Side-chain substitutions in a nanobody directed at a DUF4031 domain-containing protein

The site on this gammaproteobacterial DUF4031 domain-containing protein posed a problem of mixed chemistry. Its helices interleaved aliphatic side chains with lysine, arginine and glutamate, and the neighbouring strands and loops added histidines and further charges. A binder had to cover the nonpolar surface while finding partners for the polar groups it buried. All structures and binding effects described here were computed, not measured.

Target sequence: MPVYVDNEEIPYRRMKICHMLADTEEELNAMADKIGVARRWHQFPGTVKSHYDICLTKRAHAVRLGAKEIDRHELVALIKSRREAIIQAANAADQCEVGTYPLEEL

Starting nanobody sequence: QVQLQESGGGLVQAGGSLRLSCAASGSISSFYAMGWYRQAPGKQREFVAISYDGSTIYAGSVKGRFTISRDNAKNTVYLQMNSLEPEDTAVYYCNVEGFSRDYWGQGTQVTVSA

Predicted starting complex, target first:
């Protein structure tokens, strides 16, 4: 069950912050709960770049619980992969059988 | 802060072409992608295209007709729009994606007449 933490060290007030992502919102929120990170640190929920901003102490805790360490290139590749999946799903829905329409208009 | 300056919008006949440009300036070191979204009147803003370093993604409705390109030296993204249709009429927004926040242009109007 992959949760990911990057290697950024972004200054924020008196700490350094990195990003924590996961394959699903459920996995992401579960890890946040396990490491004691509040929902106010959840950035862009429900989007391809949904993540938590976490300090380096929380990062170490997540790694101990099985989070995979990734670099910036891998992080961007993850976000790109998520967007591709959303676009592919949208394109497949546009190729639905005649008589099936998106519900937002119908 | 990042400033985005769009250009290239206008009025064009169906079947025609336009090229949009968006130059980014300011504190640009933290973003990883540049792209385009659009919003037609009464509709939600929708994805059009995005350029990552080394790859691109298009919405299905524009694939094959629109081409995104990026000049990293100028921090500029382009959208070449060919075979324009009236349904492409919208305000087109440049977007810069960063992990901490997104940046948006003020938009440029594209109008495609029948």
């Amino acid at each position: 069950m992959p949760v990911y933490v990057d290697n950024e060290e972004i200054p924020y007030r008196r700490m350094k912050i990195c990003h924590m992502l996961a394959d699903t919102e459920e996995e992401l929120n579960a890890m946040a709960d396990k490491i004691g990170v509040a929902r106010r640190w959840h950035q862009f929920p429900g989007t391809v770049k949904s993540h938590y901003d976490i300090c380096l102490t929380k990062r170490a805790h997540a790694v101990r619980l099985g989070a995979k360490e990734i670099d910036r290139h891998e992080l961007v590749a993850l976000i790109k992969s998520r967007r591709e999946a959303i676009i592919q799903a949208a394109n497949a829905a546009d190729q639905c059988e005649v008589g099936t329409y998106p519900l937002e208009e119908l | 802060q990042v400033q985005l300056q769009e250009s290239g919008g206008g009025l064009v006949q169906a079947g025609g072409s336009l090229r949009l440009s968006c130059a980014a300036s300011g504190s640009i070191s933290s973003f990883y992608a540049m792209g385009w979204y659009r919003q037609a009147p009464g509709k939600q803003r929708e994805f059009v295209a995005i350029s990552y370093d080394g790859s691109t993604i298009y919405a299905g409705s524009v694939k094959g007709r629109f081409t995104i390109s990026r000049d990293n030296a100028k921090n500029t993204v382009y959208l070449q729009m060919n075979s324009l249709e009236p349904e492409d009429t919208a305000v087109y927004y440049c977007n810069v994606e960063g992990f901490s926040r997104d940046y948006w242009g003020q938009g440029t109007q594209v109008t495609v007449s029948a």

Residues were numbered sequentially along each chain, not by an antibody scheme. Each round was compared with the parent sequence, the best design up to that point, and substitutions were discarded unless stated otherwise.

Round 1 tested S55E in CDR2: a probable wash for binding. Ser55 had hydrogen-bonded to target Lys80, and glutamate formed a salt bridge with it instead. The new carboxylate also lay near target Glu84, whose repulsion may have cancelled the benefit.

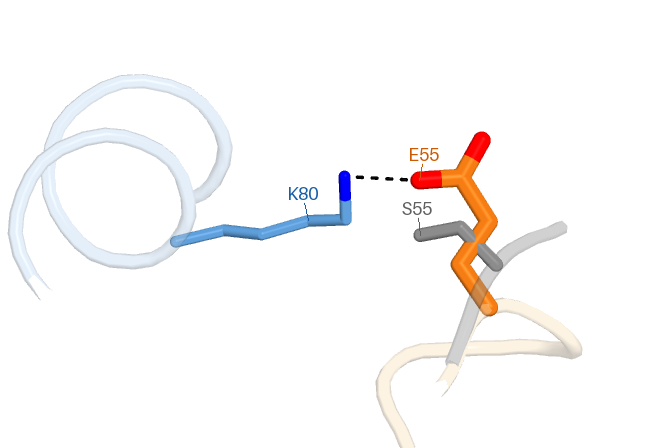
S55E beside target Lys80, with the old side chain gray, the new one orange and target residues blue, as in all close-ups. Each close-up shows one of several predicted models, with close polar atoms joined by dashes; only those that persist from model to model count as bonds in the text.

In round 2 the binder was altered by S30G in CDR1 and Y58E in CDR2, and its predicted grip stayed about as it was. Before and after, position 30 only grazed target Arg72 and position 58 only grazed target Ile87, so little was apparently at stake.

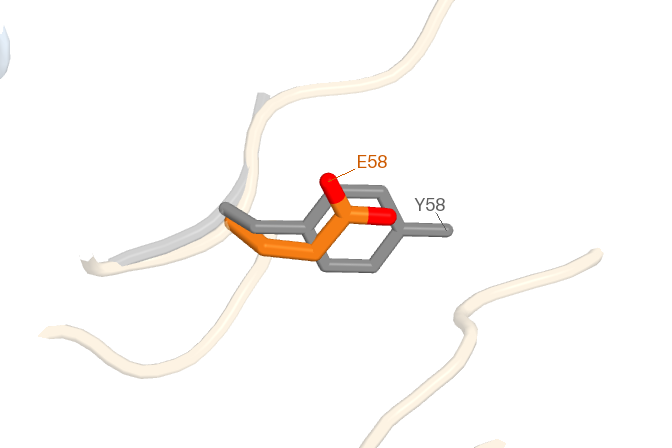
Y58E, with no target residue close enough to be drawn.

With A59V in CDR2, in round 3, affinity was predicted to hold steady. Alanine had made no consistent contact, and valine just reached target Asn91. The backbone of binder Phe31 gained a hydrogen bond to target Arg72, without evident benefit.

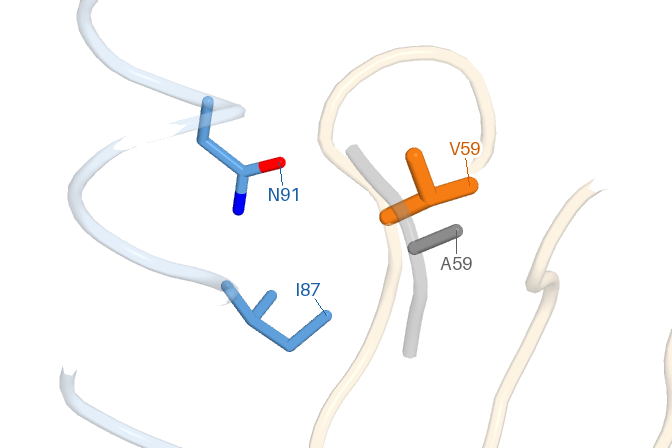
A59V with target Ile87 and Asn91.

Round 4 introduced S30A, with probably no net effect on binding. The faint contact with target Arg72 disappeared, suggesting that the serine hydroxyl had contributed little.

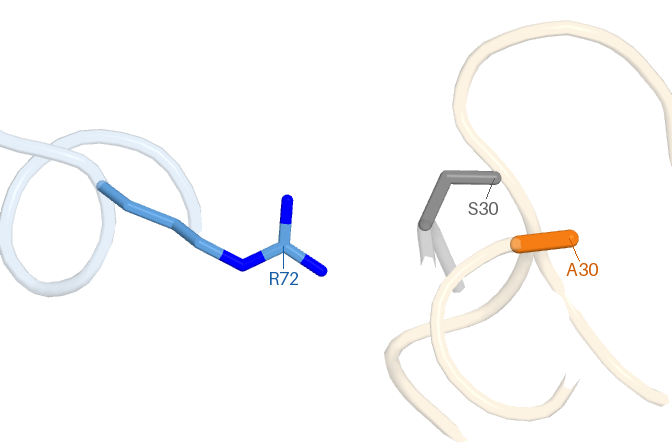
S30A with target Arg72.

In round 5 the binder received Y52K in CDR2 and G98S in CDR3, and its modelled grip was greatly loosened. No reliable pose emerged. Tyr52 had packed against target Lys80 and hydrogen-bonded to Arg83, while the Gly98 backbone had bonded to target Lys49. A lysine facing two cationic residues could have been repelled, but the two substitutions were not separated.

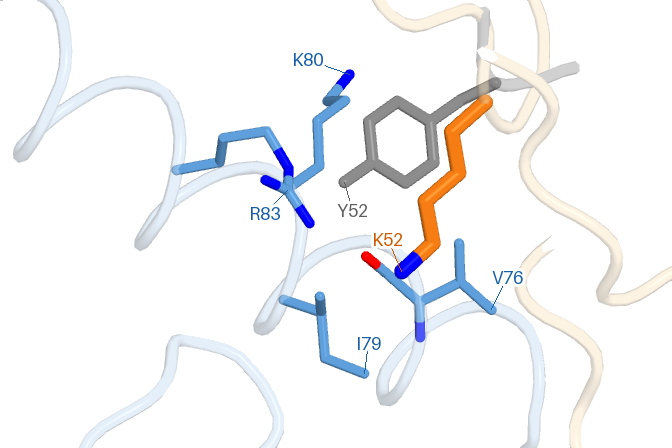
Y52K laid onto the parent pose, with target Val76, Ile79, Lys80 and Arg83.

When the binder carried Y58H, in round 6, its expected affinity hardly moved. Histidine, like tyrosine, merely brushed target Ile87. The backbone hydrogen bond from framework Gly60 to target Asn91 was lost at no apparent cost.

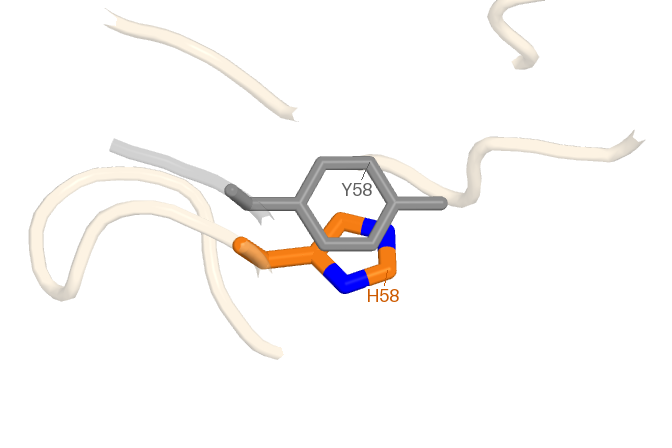
Y58H, with no target residue near enough to be shown.

Round 7 examined S30K: a probable wash. Lysine stayed at the fringe of target Arg72, presumably with enough freedom to keep the two positive charges apart.

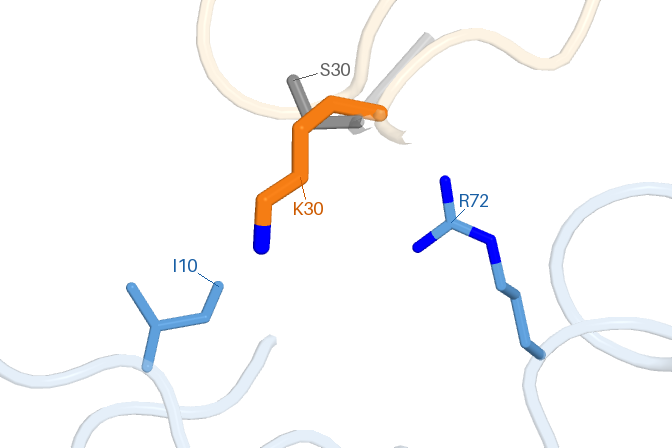
S30K with target Ile10 and Arg72.

In round 8, CDR1 was altered by S30E and F31E, and the predicted grip weakened sharply. The complex could not be placed with confidence. Both original residues had only skimmed target Arg72, so their contacts did not explain the loss. The earlier tolerance of position 30 cast suspicion on F31E, although neither glutamate was tested alone.

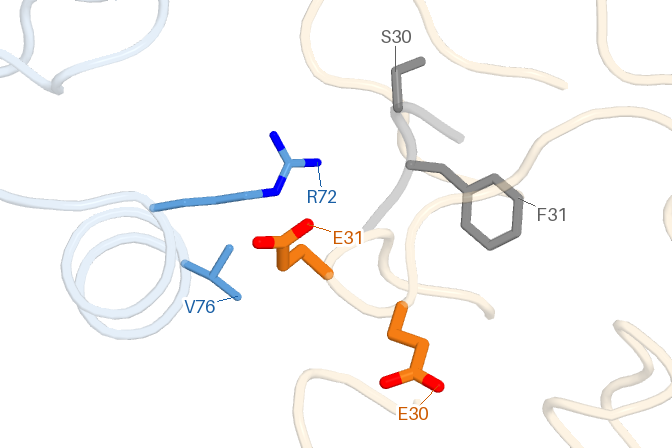
S30E and F31E laid onto the parent pose, with target Arg72 and Val76.

With F99I in CDR3, in round 9, predicted affinity rose greatly. Phenylalanine had packed against target His19, Arg72, Leu75 and Ile79. Isoleucine kept His19 and Leu75, gave up the other two and added His51. The smaller, branched side chain probably fitted better between the histidines and the leucine than a flat ring did. This variant became the parent sequence.

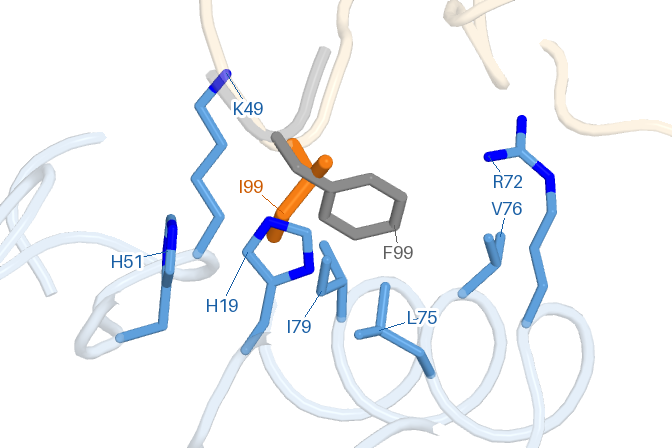
F99I with target His19, Lys49, His51, Arg72, Leu75, Val76 and Ile79.

Round 10 combined Y58S in CDR2 with S100R in CDR3: a probable improvement in binding. Position 58 remained marginal to target Ile87. Ser100 had scarcely reached target His19 and Phe44, whereas arginine packed against Ile10 and His19, hydrogen-bonded to His19 and formed a salt bridge with Asp53. Its long chain and terminal charge suited this partly nonpolar, partly acidic patch, making it the likelier contributor, though it was not tested alone. Both substitutions were carried forward.

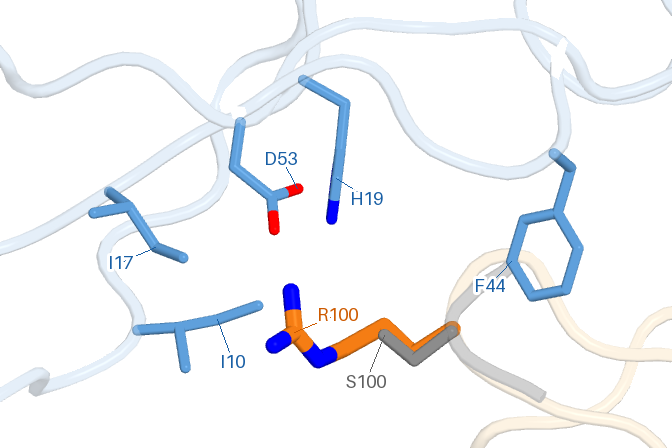
S100R with target Ile10, Ile17, His19, Phe44 and Asp53.

In round 11 the binder was altered by I57Q in CDR2, which tightened its modelled grip. Isoleucine had rested against target Arg83, Glu84 and Ile87. Glutamine kept the Arg83 packing and hydrogen-bonded to Glu84 and the backbone of Lys80. An amide evidently served this polar stretch of helix better than a hydrocarbon, and the variant became the parent sequence.

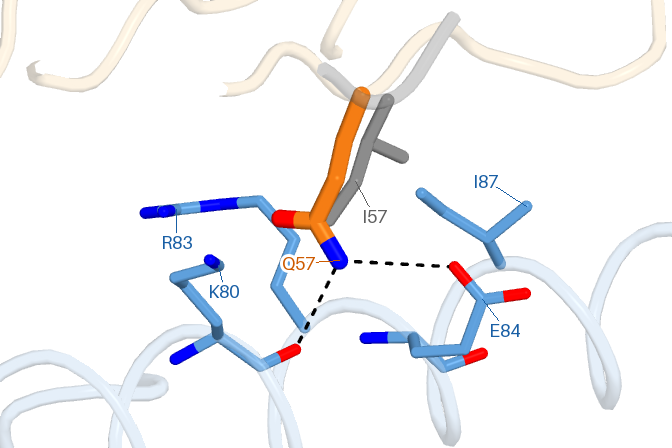
I57Q with target Lys80, Arg83, Glu84 and Ile87.

When CDR3 carried G98S and I99F, in round 12, affinity was predicted to fall. Ser98 preserved the backbone bond to target Lys49, and Phe99 added Ile79 to the isoleucine's partners. Binder Tyr32 and Gln57 also gained packing, but Arg100 no longer packed against target Ile10 and His19. The ring may have disturbed its neighbour, consistent with round 9 favoring isoleucine, although the serine's share was unknown.

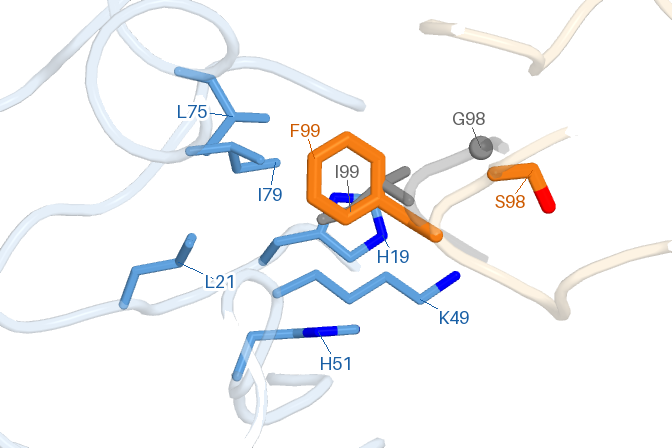
G98S and I99F with target His19, Leu21, Lys49, His51, Leu75 and Ile79.

Round 13 paired Y52W with Q57W in CDR2: a probable severe impairment. No dependable pose was found. Tyr52 had packed against target Val76 and Lys80 and bonded to Arg83, and Gln57 had bonded to the same helix. Two bulky indoles may have crowded this surface while failing to reproduce those hydrogen bonds.

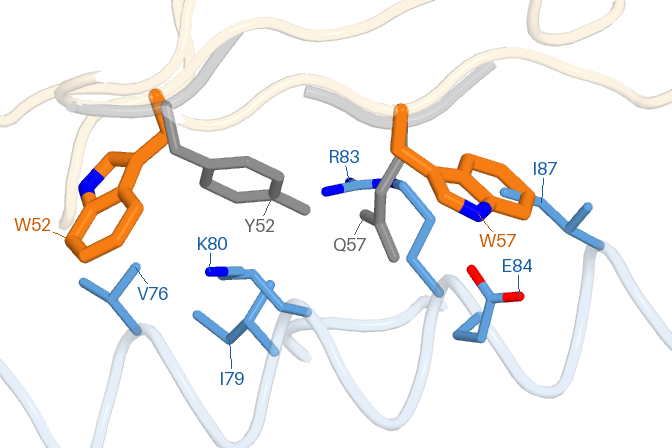
Y52W and Q57W laid onto the parent pose, with target Val76, Ile79, Lys80, Arg83, Glu84 and Ile87.

In round 14, CDR3 was altered by E97R and R100N, and the predicted grip was greatly loosened. The binding geometry became uncertain. Glu97 had packed against target Lys49 and formed a salt bridge with Arg83, so arginine there would have faced like charges. Asparagine at 100 could not replace the salt bridge to target Asp53. Either change could have been responsible.

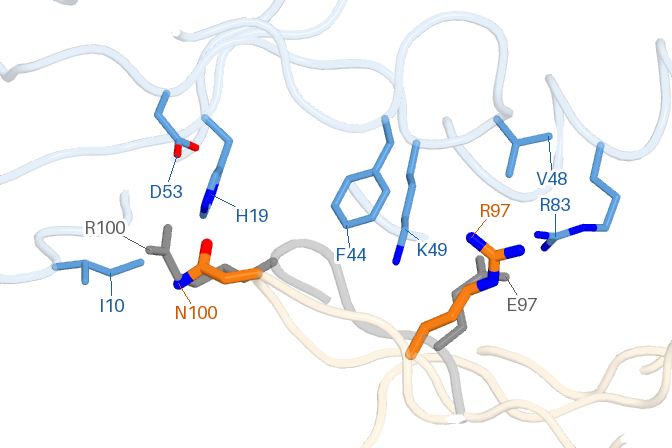
E97R and R100N laid onto the parent pose, with target Ile10, His19, Phe44, Val48, Lys49, Asp53 and Arg83.

With D102E in CDR3, in round 15, expected affinity fell steeply. Asp102 had formed a salt bridge with target Lys49. Glutamate paired instead with Lys80 and Arg83, and the binder adopted a different pose. As the charge was unchanged, the original arrangement seemed to depend on the shorter side chain.

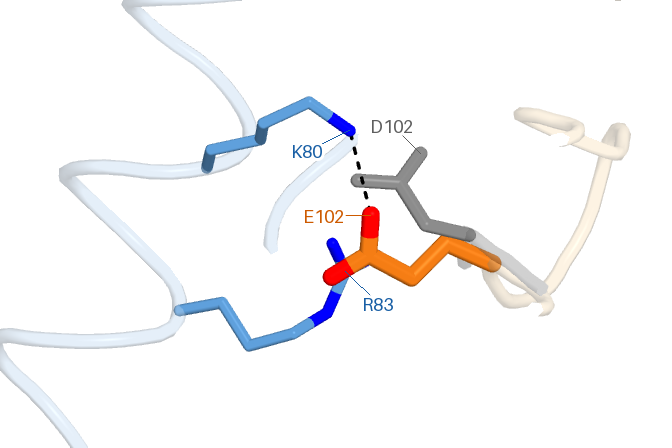
D102E with target Lys80 and Arg83, the parent laid onto the new pose.

Round 16 tested Y52V: a probable impairment of binding. Valine could not make the tyrosine's hydrogen bond to target Arg83, and in a shifted pose it packed against Lys80, Arg83, Glu84 and Ile87. Binder Tyr32 moved from target Val76 to Val48 and Lys49, and framework Phe47 lost Arg83 and Ile87. A new bond from binder Ser29 to target Arg72 did not compensate. The tyrosine had probably helped hold the binder in register along the helix.

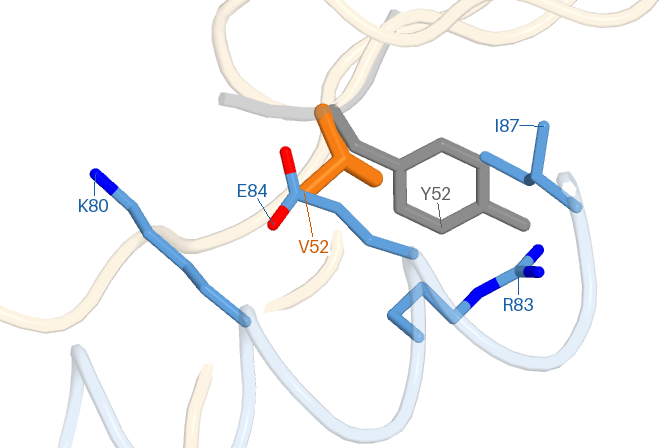
Y52V with target Lys80, Arg83, Glu84 and Ile87, the parent laid onto the new pose.

In round 17 the binder was altered by F31G in CDR1 and G98S in CDR3, and its modelled grip slackened greatly. No trustworthy pose resulted. In the parent, Phe31 and Gly98 had bonded through their backbones to target Arg72 and Lys49, respectively. Such bonds need no particular side chain, so a change in loop conformation was a possible cause, though neither substitution could be singled out.

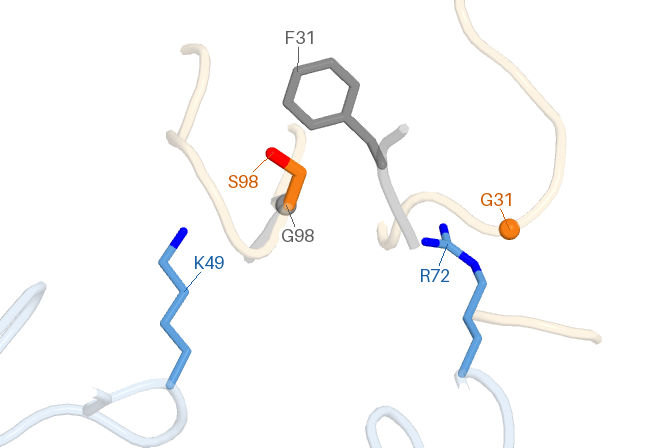
F31G and G98S laid onto the parent pose, with target Lys49 and Arg72.

The best design was that of round 11, carrying I57Q, Y58S, F99I and S100R. It was predicted to bind far better than the starting nanobody, with a confidently modelled interface.

Final sequence: QVQLQESGGGLVQAGGSLRLSCAASGSISSFYAMGWYRQAPGKQREFVAISYDGSTQSAGSVKGRFTISRDNAKNTVYLQMNSLEPEDTAVYYCNVEGIRRDYWGQGTQVTVSA

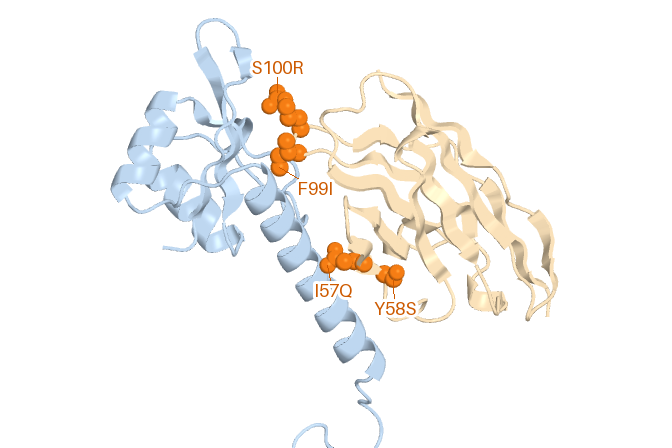
The final complex, with the target pale blue, the binder pale orange and the side chains that differ from the start as orange spheres.

Taken together, the predictions favored a CDR3 with a branched aliphatic residue at 99 against target His19, His51 and Leu75, and a long cation at 100 reaching Asp53. They favored keeping Glu97 opposite target Arg83 and the short Asp102 opposite Lys49. Along the target helix, they favored tyrosine at 52 and a hydrogen-bonding amide at 57, supported by packing from binder Tyr32, Phe47 and Ile50, which were never varied. Binder positions 30, 55, 58 and 59 accepted changes with little evident gain.

The predictions argued against phenylalanine at 99, glutamate at 102 and valine at 52. On the weaker evidence of paired substitutions, they also discouraged replacing Phe31 or Gly98, installing tryptophans at 52 and 57, and placing positive charges at 52 or 97, opposite the target's lysines and Arg83.